# Design review: a nanobody against a Brix domain-containing protein

The target is a Brix domain-containing protein, or possibly a single domain of it. The binding site spans helices bearing aromatic and acidic side chains, a neighbouring strand and nearby loops.

Target sequence: MNVKHLSISNYQDIQKISSSVKIIHLRKFASIKLIKKILKKNSGIEKISLSKYVYTRSNSHVFDFIEDNDIEVSIRNKGPGRPNLLETIRI

Starting nanobody (VHH) sequence: EVQLLESGGGEVQPGGSLRLSCAASGFTLSDYTISWYRQAPGKQREWVSTIFRKGQTLYAESVKGRFTISRDNAKNTLYLQMSSLRAEDTAVYYCARVAQSGDYDDPGIEYDVWGQGTLVTVKP

Predicted structure:
Amino acid sequence: MNVKHLSISNYQDIQKISSSVKIIHLRKFASIKLIKKILKKNSGIEKISLSKYVYTRSNSHVFDFIEDNDIEVSIRNKGPGRPNLLETIRI
Amino acid sequence: EVQLLESGGGEVQPGGSLRLSCAASGFTLSDYTISWYRQAPGKQREWVSTIFRKGQTLYAESVKGRFTISRDNAKNTLYLQMSSLRAEDTAVYYCARVAQSGDYDDPGIEYDVWGQGTLVTVKP
């Protein structure tokens, strides 16, 4: 079974989160408010990925919050929003 | 006093391996998120790897699969195992503790303790 990914650039994209989504790629920013809204939509999210640029620009309290919710963090240069099959299909 | 002290740097041939150590004193290492950074001559300091309080690890793409961050809580020491070393890995390597205090709205990761660094030279 392929793991479902969704890229999020803004708060409107949260409405695209279905119960089958397990991995969220944050394309623009990471904040505690954004993570809370994601988890309200789907509490089964297992991983949040983001670019090195978004990671190093984010406040560290965001990652404390993600860790406290037992969600994995990963670094990827691209999310699955435009097809990048090499980064999205390995199980 | 809160301190981080790196060691284990040296000269190595391309394809070789080194293990860096970062000894923490004055605080419990596992209570904090800790990162490795490196700085090559004439370049900006660059993030390499992070280990979170609960043990999850992150790597920059340039080192993923070649470097492994770990810690030994009994020795209060962080490690960076480097393998398949390349000339572009030549740099001073620093460990840094992520601050737990500060403004939730401040941009970027804030580090409140830095080590003095250890030099890694990969010969051309």

Residues are numbered sequentially along each chain, without an antibody numbering scheme. The target's helices contribute Tyr55, Phe63 and the acidic Asp64, Glu67 and Asp68, its strand runs from Glu72 to Ile75, and a loop presents Ser58 and Asn59.

All structures and binding effects here are computed, and none has been tested by experiment. Each variant is built on the working design, meaning the best one so far, and compared with it.

## CDR3 and the edges of CDR2

K54P+S101T+D103N+G108A, when placed in the starting design, is predicted to shift binding very unfavorably. Beforehand, binder Lys54 contacts target Glu67 and pairs with Asp70, binder Ser101 grazes target His61, and the backbones of binder Asp103 and Gly108 hydrogen bond to target Asn59 and Arg57, respectively. The variant has no reliable placement on the target. Proline removes a charge and restricts the backbone, but the loss cannot be assigned to any single swap.

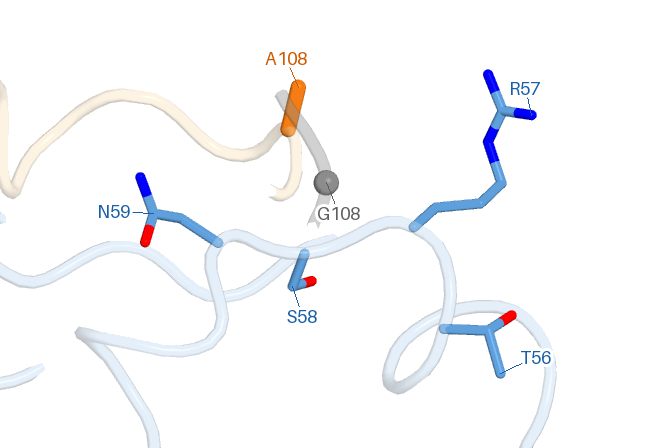
G108A beside target Thr56, Arg57, Ser58 and Asn59, with the old side chain gray, the new one orange and target residues blue. These views use one predicted model apiece and draw its polar contacts as dashes; the text counts only contacts that most of the models share.

The I109N change is expected to hurt binding. Binder Ile109 rests against target Tyr55 and makes main-chain hydrogen bonds with Thr56 and Ser58, whereas the asparagine variant cannot be placed with confidence. A polar amide may be a poor match for this spot beside an aromatic ring.

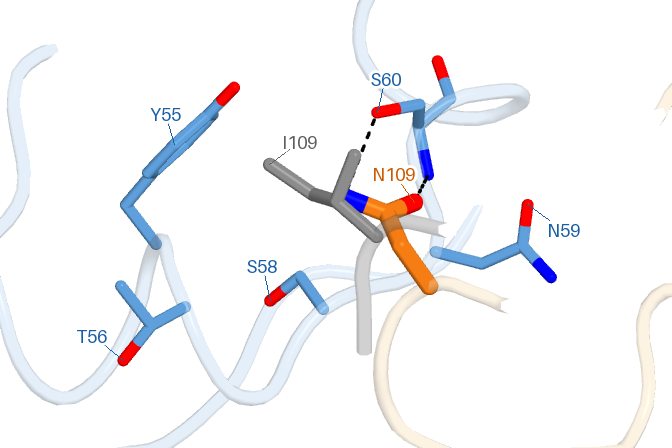
I109N near target Tyr55, Thr56, Ser58, Asn59 and Ser60.

Judged against the working design, the L58Q variant's modelled hold on the target is far looser. Binder Leu58 lies across target Tyr55, Val73, Ser74 and Ile75, and with glutamine no dependable complex emerges. A side chain of this length may carry its polar end onto a largely nonpolar patch, where it loses water without finding a partner.

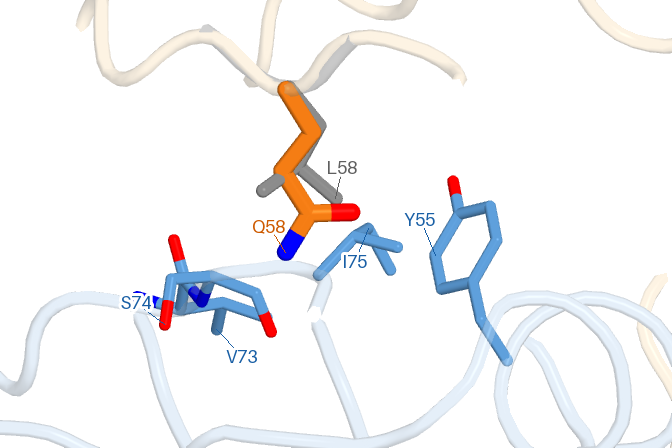
L58Q, overlaid on the earlier pose, with target Tyr55, Val73, Ser74 and Ile75.

The Q56S+G102N+G108A+I109R variant, set against the working design, is predicted to be a weaker binder. Binder Gln56 originally lies along target Glu72 and Val73, bonding to the latter's backbone, while binder Gly102 skims target His61. The other swaps alter the CDR3 segment that pairs with the target's main chain. The variant's position is uncertain, and the swaps' effects cannot be separated.

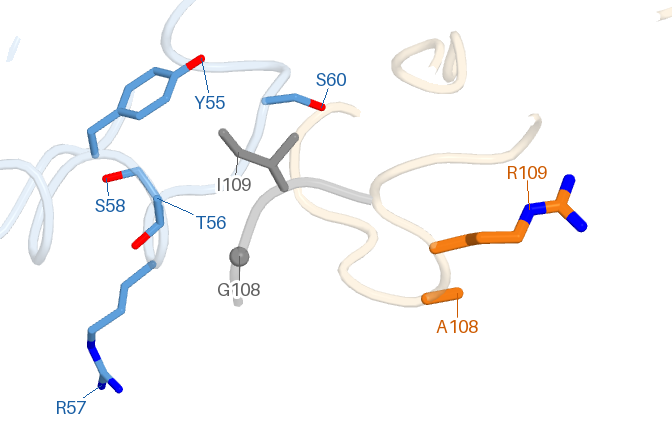
I109R and G108A, overlaid on the earlier pose, with target Tyr55 to Ser58 and Ser60.

G108L, when placed in the working design, shifts predicted binding sharply for the worse. Binder Gly108 pairs backbone to backbone with target Arg57, and the leucine variant finds no convincing pose. Glycine allows turns that other residues adopt with difficulty, so the loop may depend on its flexibility or small size.

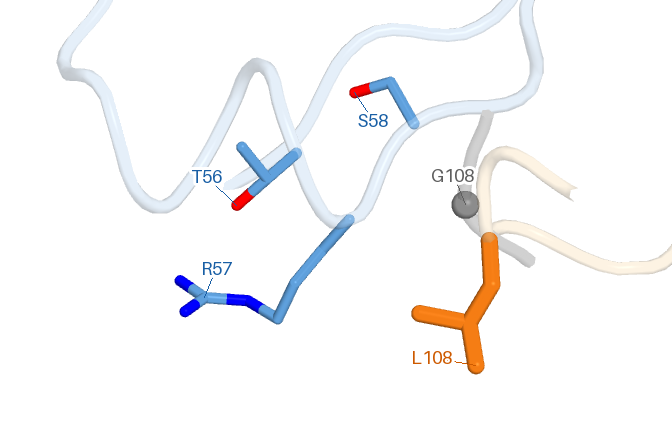
G108L next to target Thr56, Arg57 and Ser58.

## CDR2 against the helices and strand

The F52N change is computed to hurt binding severely. Binder Phe52 sits against target Phe63, and once it becomes asparagine the complex is poorly defined. A small amide probably cannot replace the broad nonpolar face of the ring.

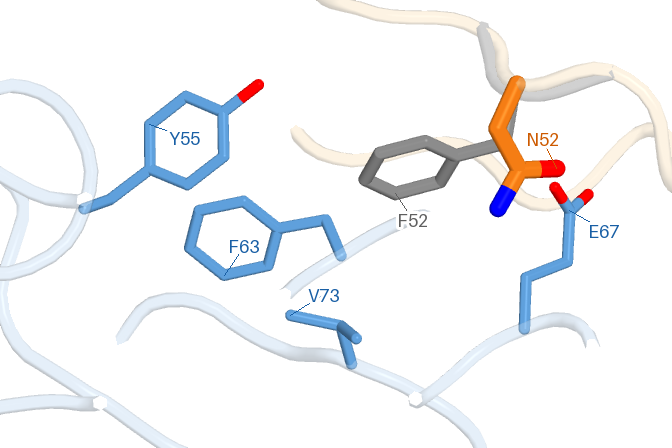
F52N, overlaid on the earlier pose, with target Tyr55, Phe63, Glu67 and Val73.

Compared with the working design, the R53E variant has a much looser predicted hold. Binder Arg53 forms salt bridges with target Asp64, Glu67 and Asp68. Glutamate would bring a negative charge to that acidic cluster, so repulsion is a likely cause, although there is no trustworthy new pose to confirm it.

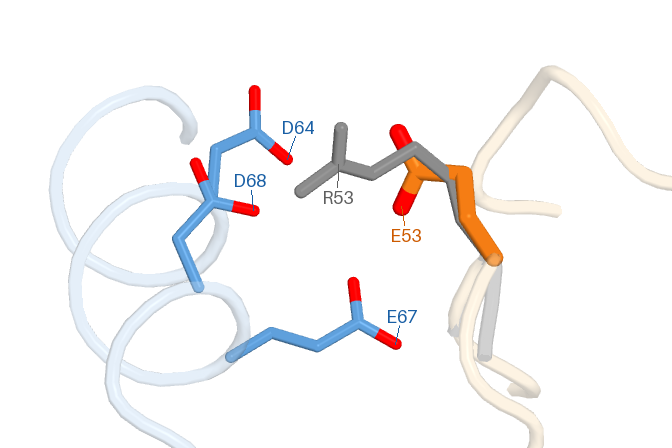
R53E, overlaid on the earlier pose, with target Asp64, Glu67 and Asp68.

The L58Y variant is modelled as a far weaker binder than the working design. The fit of binder Leu58 between target Tyr55 and the strand gives way to an uncertain arrangement. Tyrosine offers ample nonpolar surface, so this result and the glutamine result together suggest limited room for longer side chains.

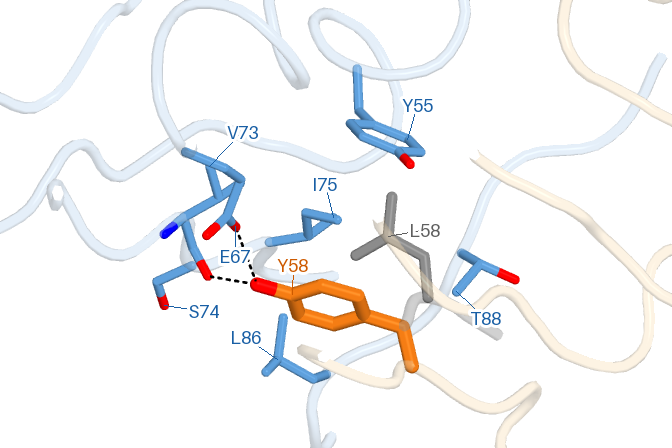
L58Y among target residues including Tyr55, Val73, Ser74 and Ile75.

## CDR3 around target Asn59 and Ser60

E110Q, when placed in the working design, shifts predicted binding favorably. Binder Glu110 has no persistent target contact, and Gln110 only brushes target Ser60. Elsewhere, the backbone of binder Gly102 gains a hydrogen bond to target His61, while binder Lys64 loses its bond to the backbone of target Ile75. Removing a negative charge near a partly acidic site may help, but the contacts offer no clear explanation. E110Q is carried forward.

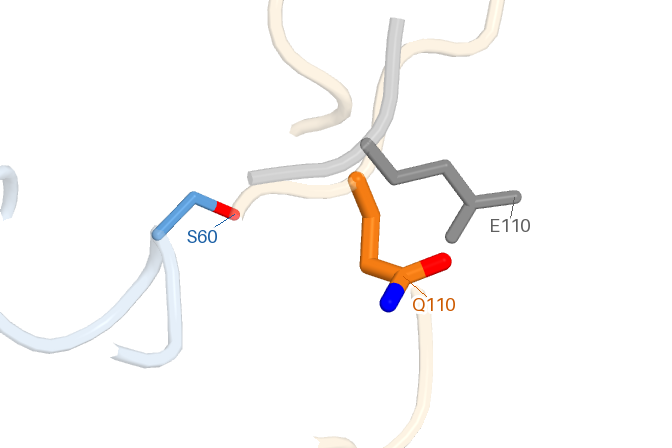
E110Q beside target Ser60.

The G108Y change is predicted to hurt binding. Binder Tyr108 leans on target Arg57 and hydrogen bonds to it, replacing glycine's main-chain pairing, and the bond from binder Gly102 to target His61 disappears. As with leucine, a side chain here may disturb the loop, at a cost the new contacts do not repay.

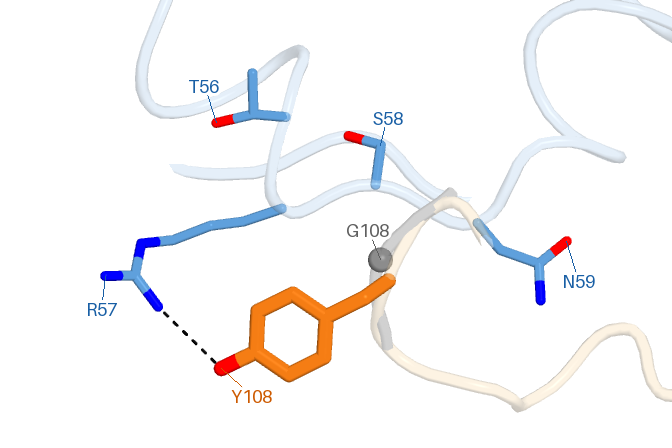
G108Y with target Thr56, Arg57, Ser58 and Asn59.

Judged against the working design, the Q100P+D105Y+G108T+I109L variant's computed hold is looser. None of the new residues keeps a stable contact, so the main-chain bonds of binder Gly108 and Ile109 vanish, along with the light touches of Gln100 and Asp105. Binder Val98 now reaches target Ser60, and binder Gln110 engages target Ser58 and Asn59, but binder Arg53, Asp103 and Tyr104 all give up interactions. CDR3 appears to rearrange, with no one swap identifiable as the cause.

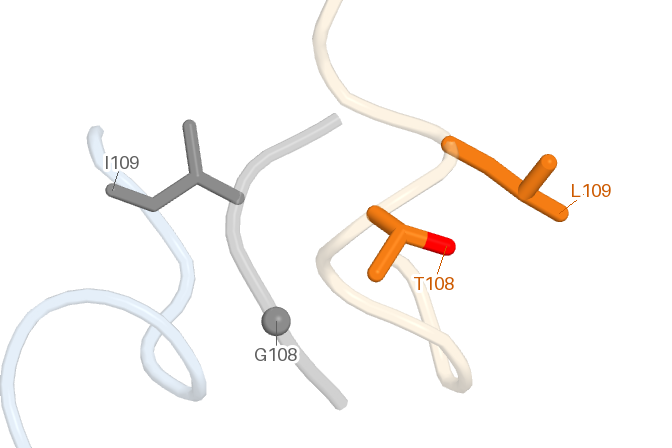
I109L and G108T, with the old binder overlaid on the new pose and no target residue near enough to draw.

## The surface around target Tyr55 and Ile75

The I34M+L58S+Y59L+Y111V variant, set against the working design, is predicted to be a stronger binder. Binder Ser58 trades leucine's broad packing for contact with target Ile75 and a hydrogen bond to its backbone, while Met34, Leu59 and Val111 make no lasting contact. Binder Phe52 gains packing against target Val73 and Ile75, as does binder Thr50 against target Tyr55, although binder Trp47, Gln56 and Asp106 lose interactions. The small serine may let its neighbours settle closer, but it is not tested alone. All four swaps join the working design.

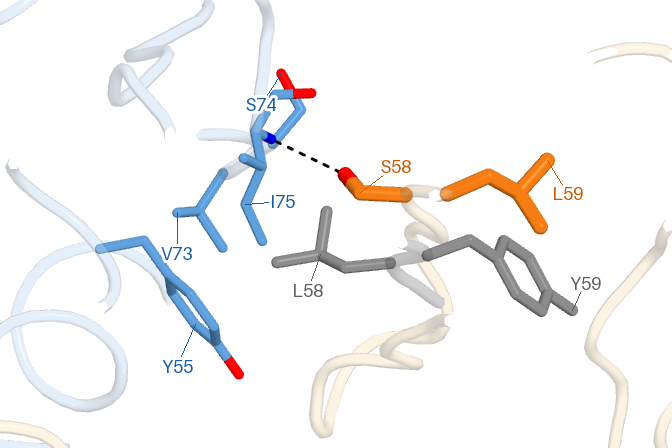
L58S and Y59L with target Tyr55, Val73, Ser74 and Ile75.

F52Y, when placed in this working design, shifts modelled binding very unfavorably. Binder Phe52 by now nestles among target Tyr55, Phe63, Val73 and Ile75, and the tyrosine variant has no credible pose. This nonpolar pocket probably lacks either room or a partner for the added hydroxyl.

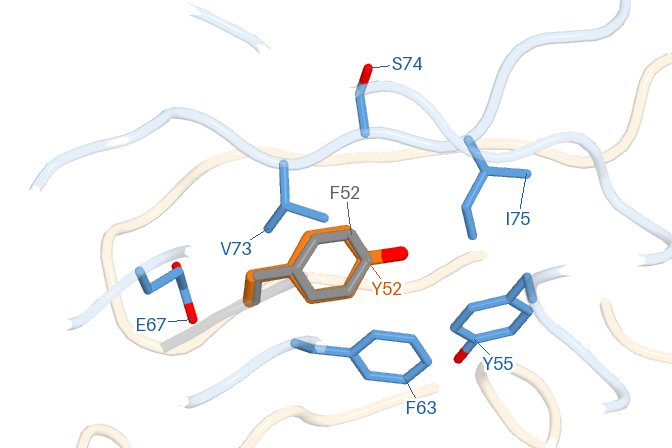
F52Y, overlaid on the earlier pose, with target residues including Tyr55, Phe63, Val73 and Ile75.

The F52M+A99L+Y104H+I109N change is expected to hurt binding greatly. Besides the Phe52 ring, it replaces binder Ala99, whose backbone bonds to target Ser60, binder Tyr104, which touches target Ile32 and His61, and binder Ile109, which meets target Tyr55, Thr56 and Phe63. The new contacts cannot be read reliably. Earlier single swaps make positions 52 and 109 plausible contributors, though neither is isolated here.

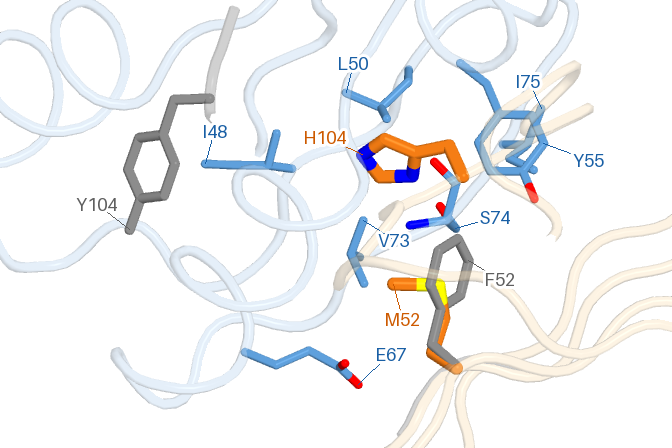
F52M and Y104H, overlaid on the earlier pose, with target residues including Tyr55, Glu67, Val73 and Ile75.

Relative to the working design, the I109P variant's predicted hold is firmer. Binder Pro109 makes no sustained target contact, giving up isoleucine's packing and main-chain bonds, while binder Val98 gains contact with target Ser60. The contacts alone do not explain the gain. Proline may stiffen CDR3 in a useful shape, which asparagine would not do, though the two are tried in different backgrounds. I109P is carried forward.

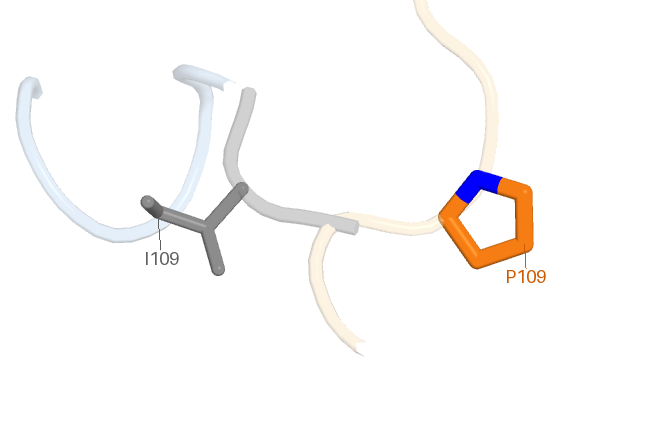
I109P, with the old binder overlaid on the new pose and no target residue near enough to draw.

## Hydrogen bonds at target Tyr55, Ser60 and Ile75

The S35M+S58I+A99H+Q110F variant is computed to be a far weaker binder than the working design. Each replaced residue supplies hydrogen bonding: binder Ser35 to target Tyr55, binder Ser58 to target Ile75, binder Ala99 to target Ser60, and binder Gln110 to the backbone of target Tyr55 and Ser58. With these bulkier residues, no well-defined complex forms in the model. Crowding and lost polar groups could both matter, and the individual effects are unknown.

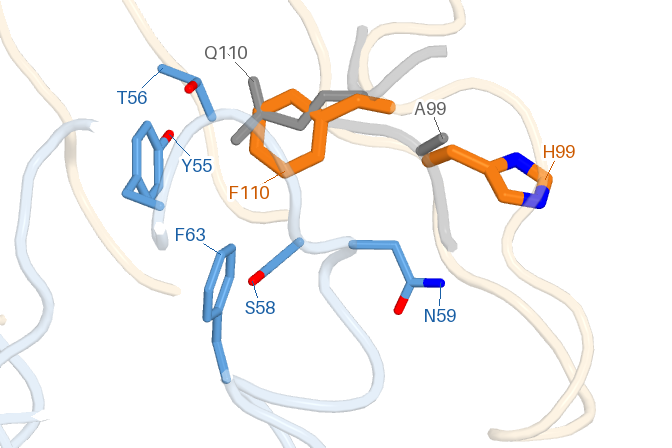
Q110F and A99H, overlaid on the earlier pose, with target Tyr55, Thr56, Ser58, Asn59 and Phe63.

T50D, when placed in the working design, causes a large unfavorable shift in predicted binding. Binder Thr50 hydrogen bonds to target Tyr55 and fits against both that ring and Ile75, whereas the aspartate variant's placement is unresolved. Burying a charge at this mostly nonpolar spot is probably costly.

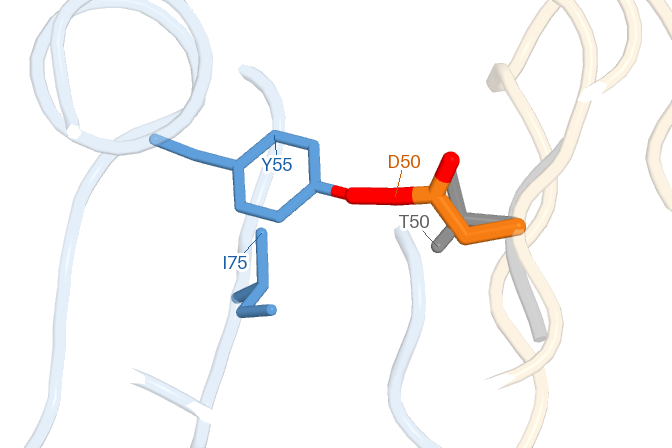
T50D beside target Tyr55 and Ile75.

The A99K change is predicted to be about neutral for binding. Binder Lys99 keeps the hydrogen bonds that alanine makes to target Ser60. These use the binder's backbone, which likely explains why a much longer side chain makes little difference. The working design retains Ala99.

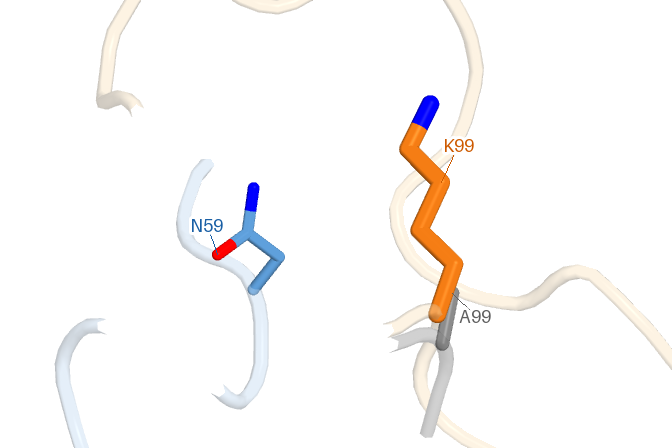
A99K near target Asn59.

Judged against the working design, the S58L+P109I+Q110E+V111Y variant's modelled hold is far looser. These swaps restore starting residues, and the binder shifts on the target. Binder Leu58 and Ile109 regain packing on target Tyr55, and Trp47, Arg53 and Gln56 recover earlier interactions. However, binder Glu110 loses glutamine's contacts, and binder Thr33, Ser35 and Thr50 lose their interactions with target Phe63, Tyr55 and Ile75, respectively. The overall seating seems to matter more than the recovered contacts, though no single reversal can be blamed.

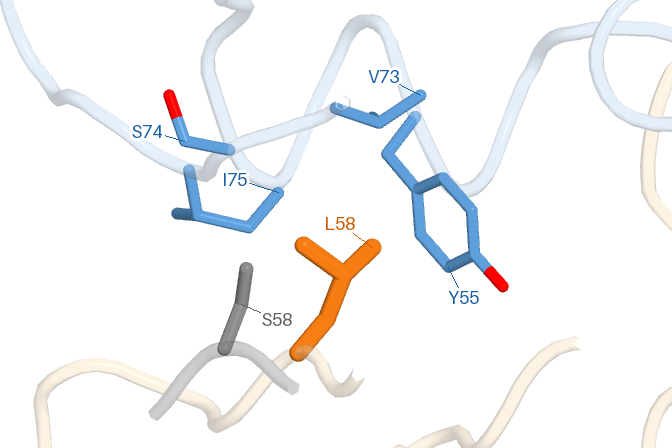
S58L with target Tyr55, Val73, Ser74 and Ile75.

## The interface as a whole

The best design overall carries I34M+L58S+Y59L+I109P+E110Q+Y111V. It is predicted to bind far better than the starting nanobody, and its interface is modelled with confidence.

Final sequence: EVQLLESGGGEVQPGGSLRLSCAASGFTLSDYTMSWYRQAPGKQREWVSTIFRKGQTSLAESVKGRFTISRDNAKNTLYLQMSSLRAEDTAVYYCARVAQSGDYDDPGPQVDVWGQGTLVTVKP

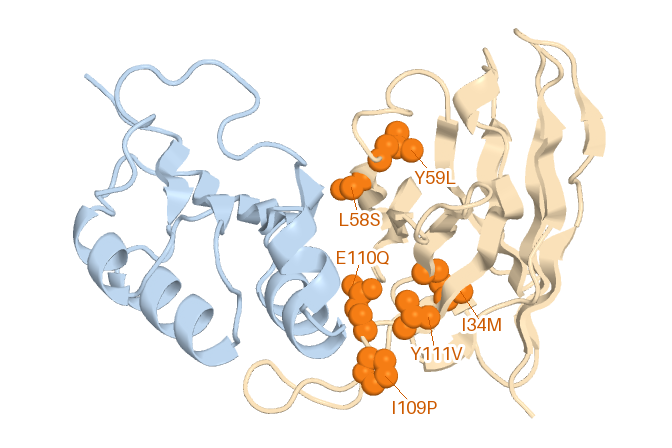
The final complex, with the target pale blue, the binder pale orange and side chains that differ from the start as orange spheres.

The predictions favor a close-fitting, uncharged centre over target Tyr55, Phe63, Val73 and Ile75. On the binder, that means phenylalanine at 52, supported by Trp47 and Thr33, with small hydroxyl-bearing residues at 35, 50 and 58. The evidence for both serines comes from combined swaps. Asparagine or tyrosine at 52, aspartate at 50, and glutamine or tyrosine at 58 are strongly disfavored. Beside this centre, the target's acidic helix is best met by a positive residue such as binder Arg53, and an acid there should be avoided.

In CDR3, the predictions favor glycine over bulky residues at 108, proline at 109 in the final background, and neutral glutamine over glutamate at 110. Position 99 bonds through its backbone and tolerates lysine. Along target Ser58 to Ser60, loop shape and backbone hydrogen bonding appear to count for more than added side-chain bulk.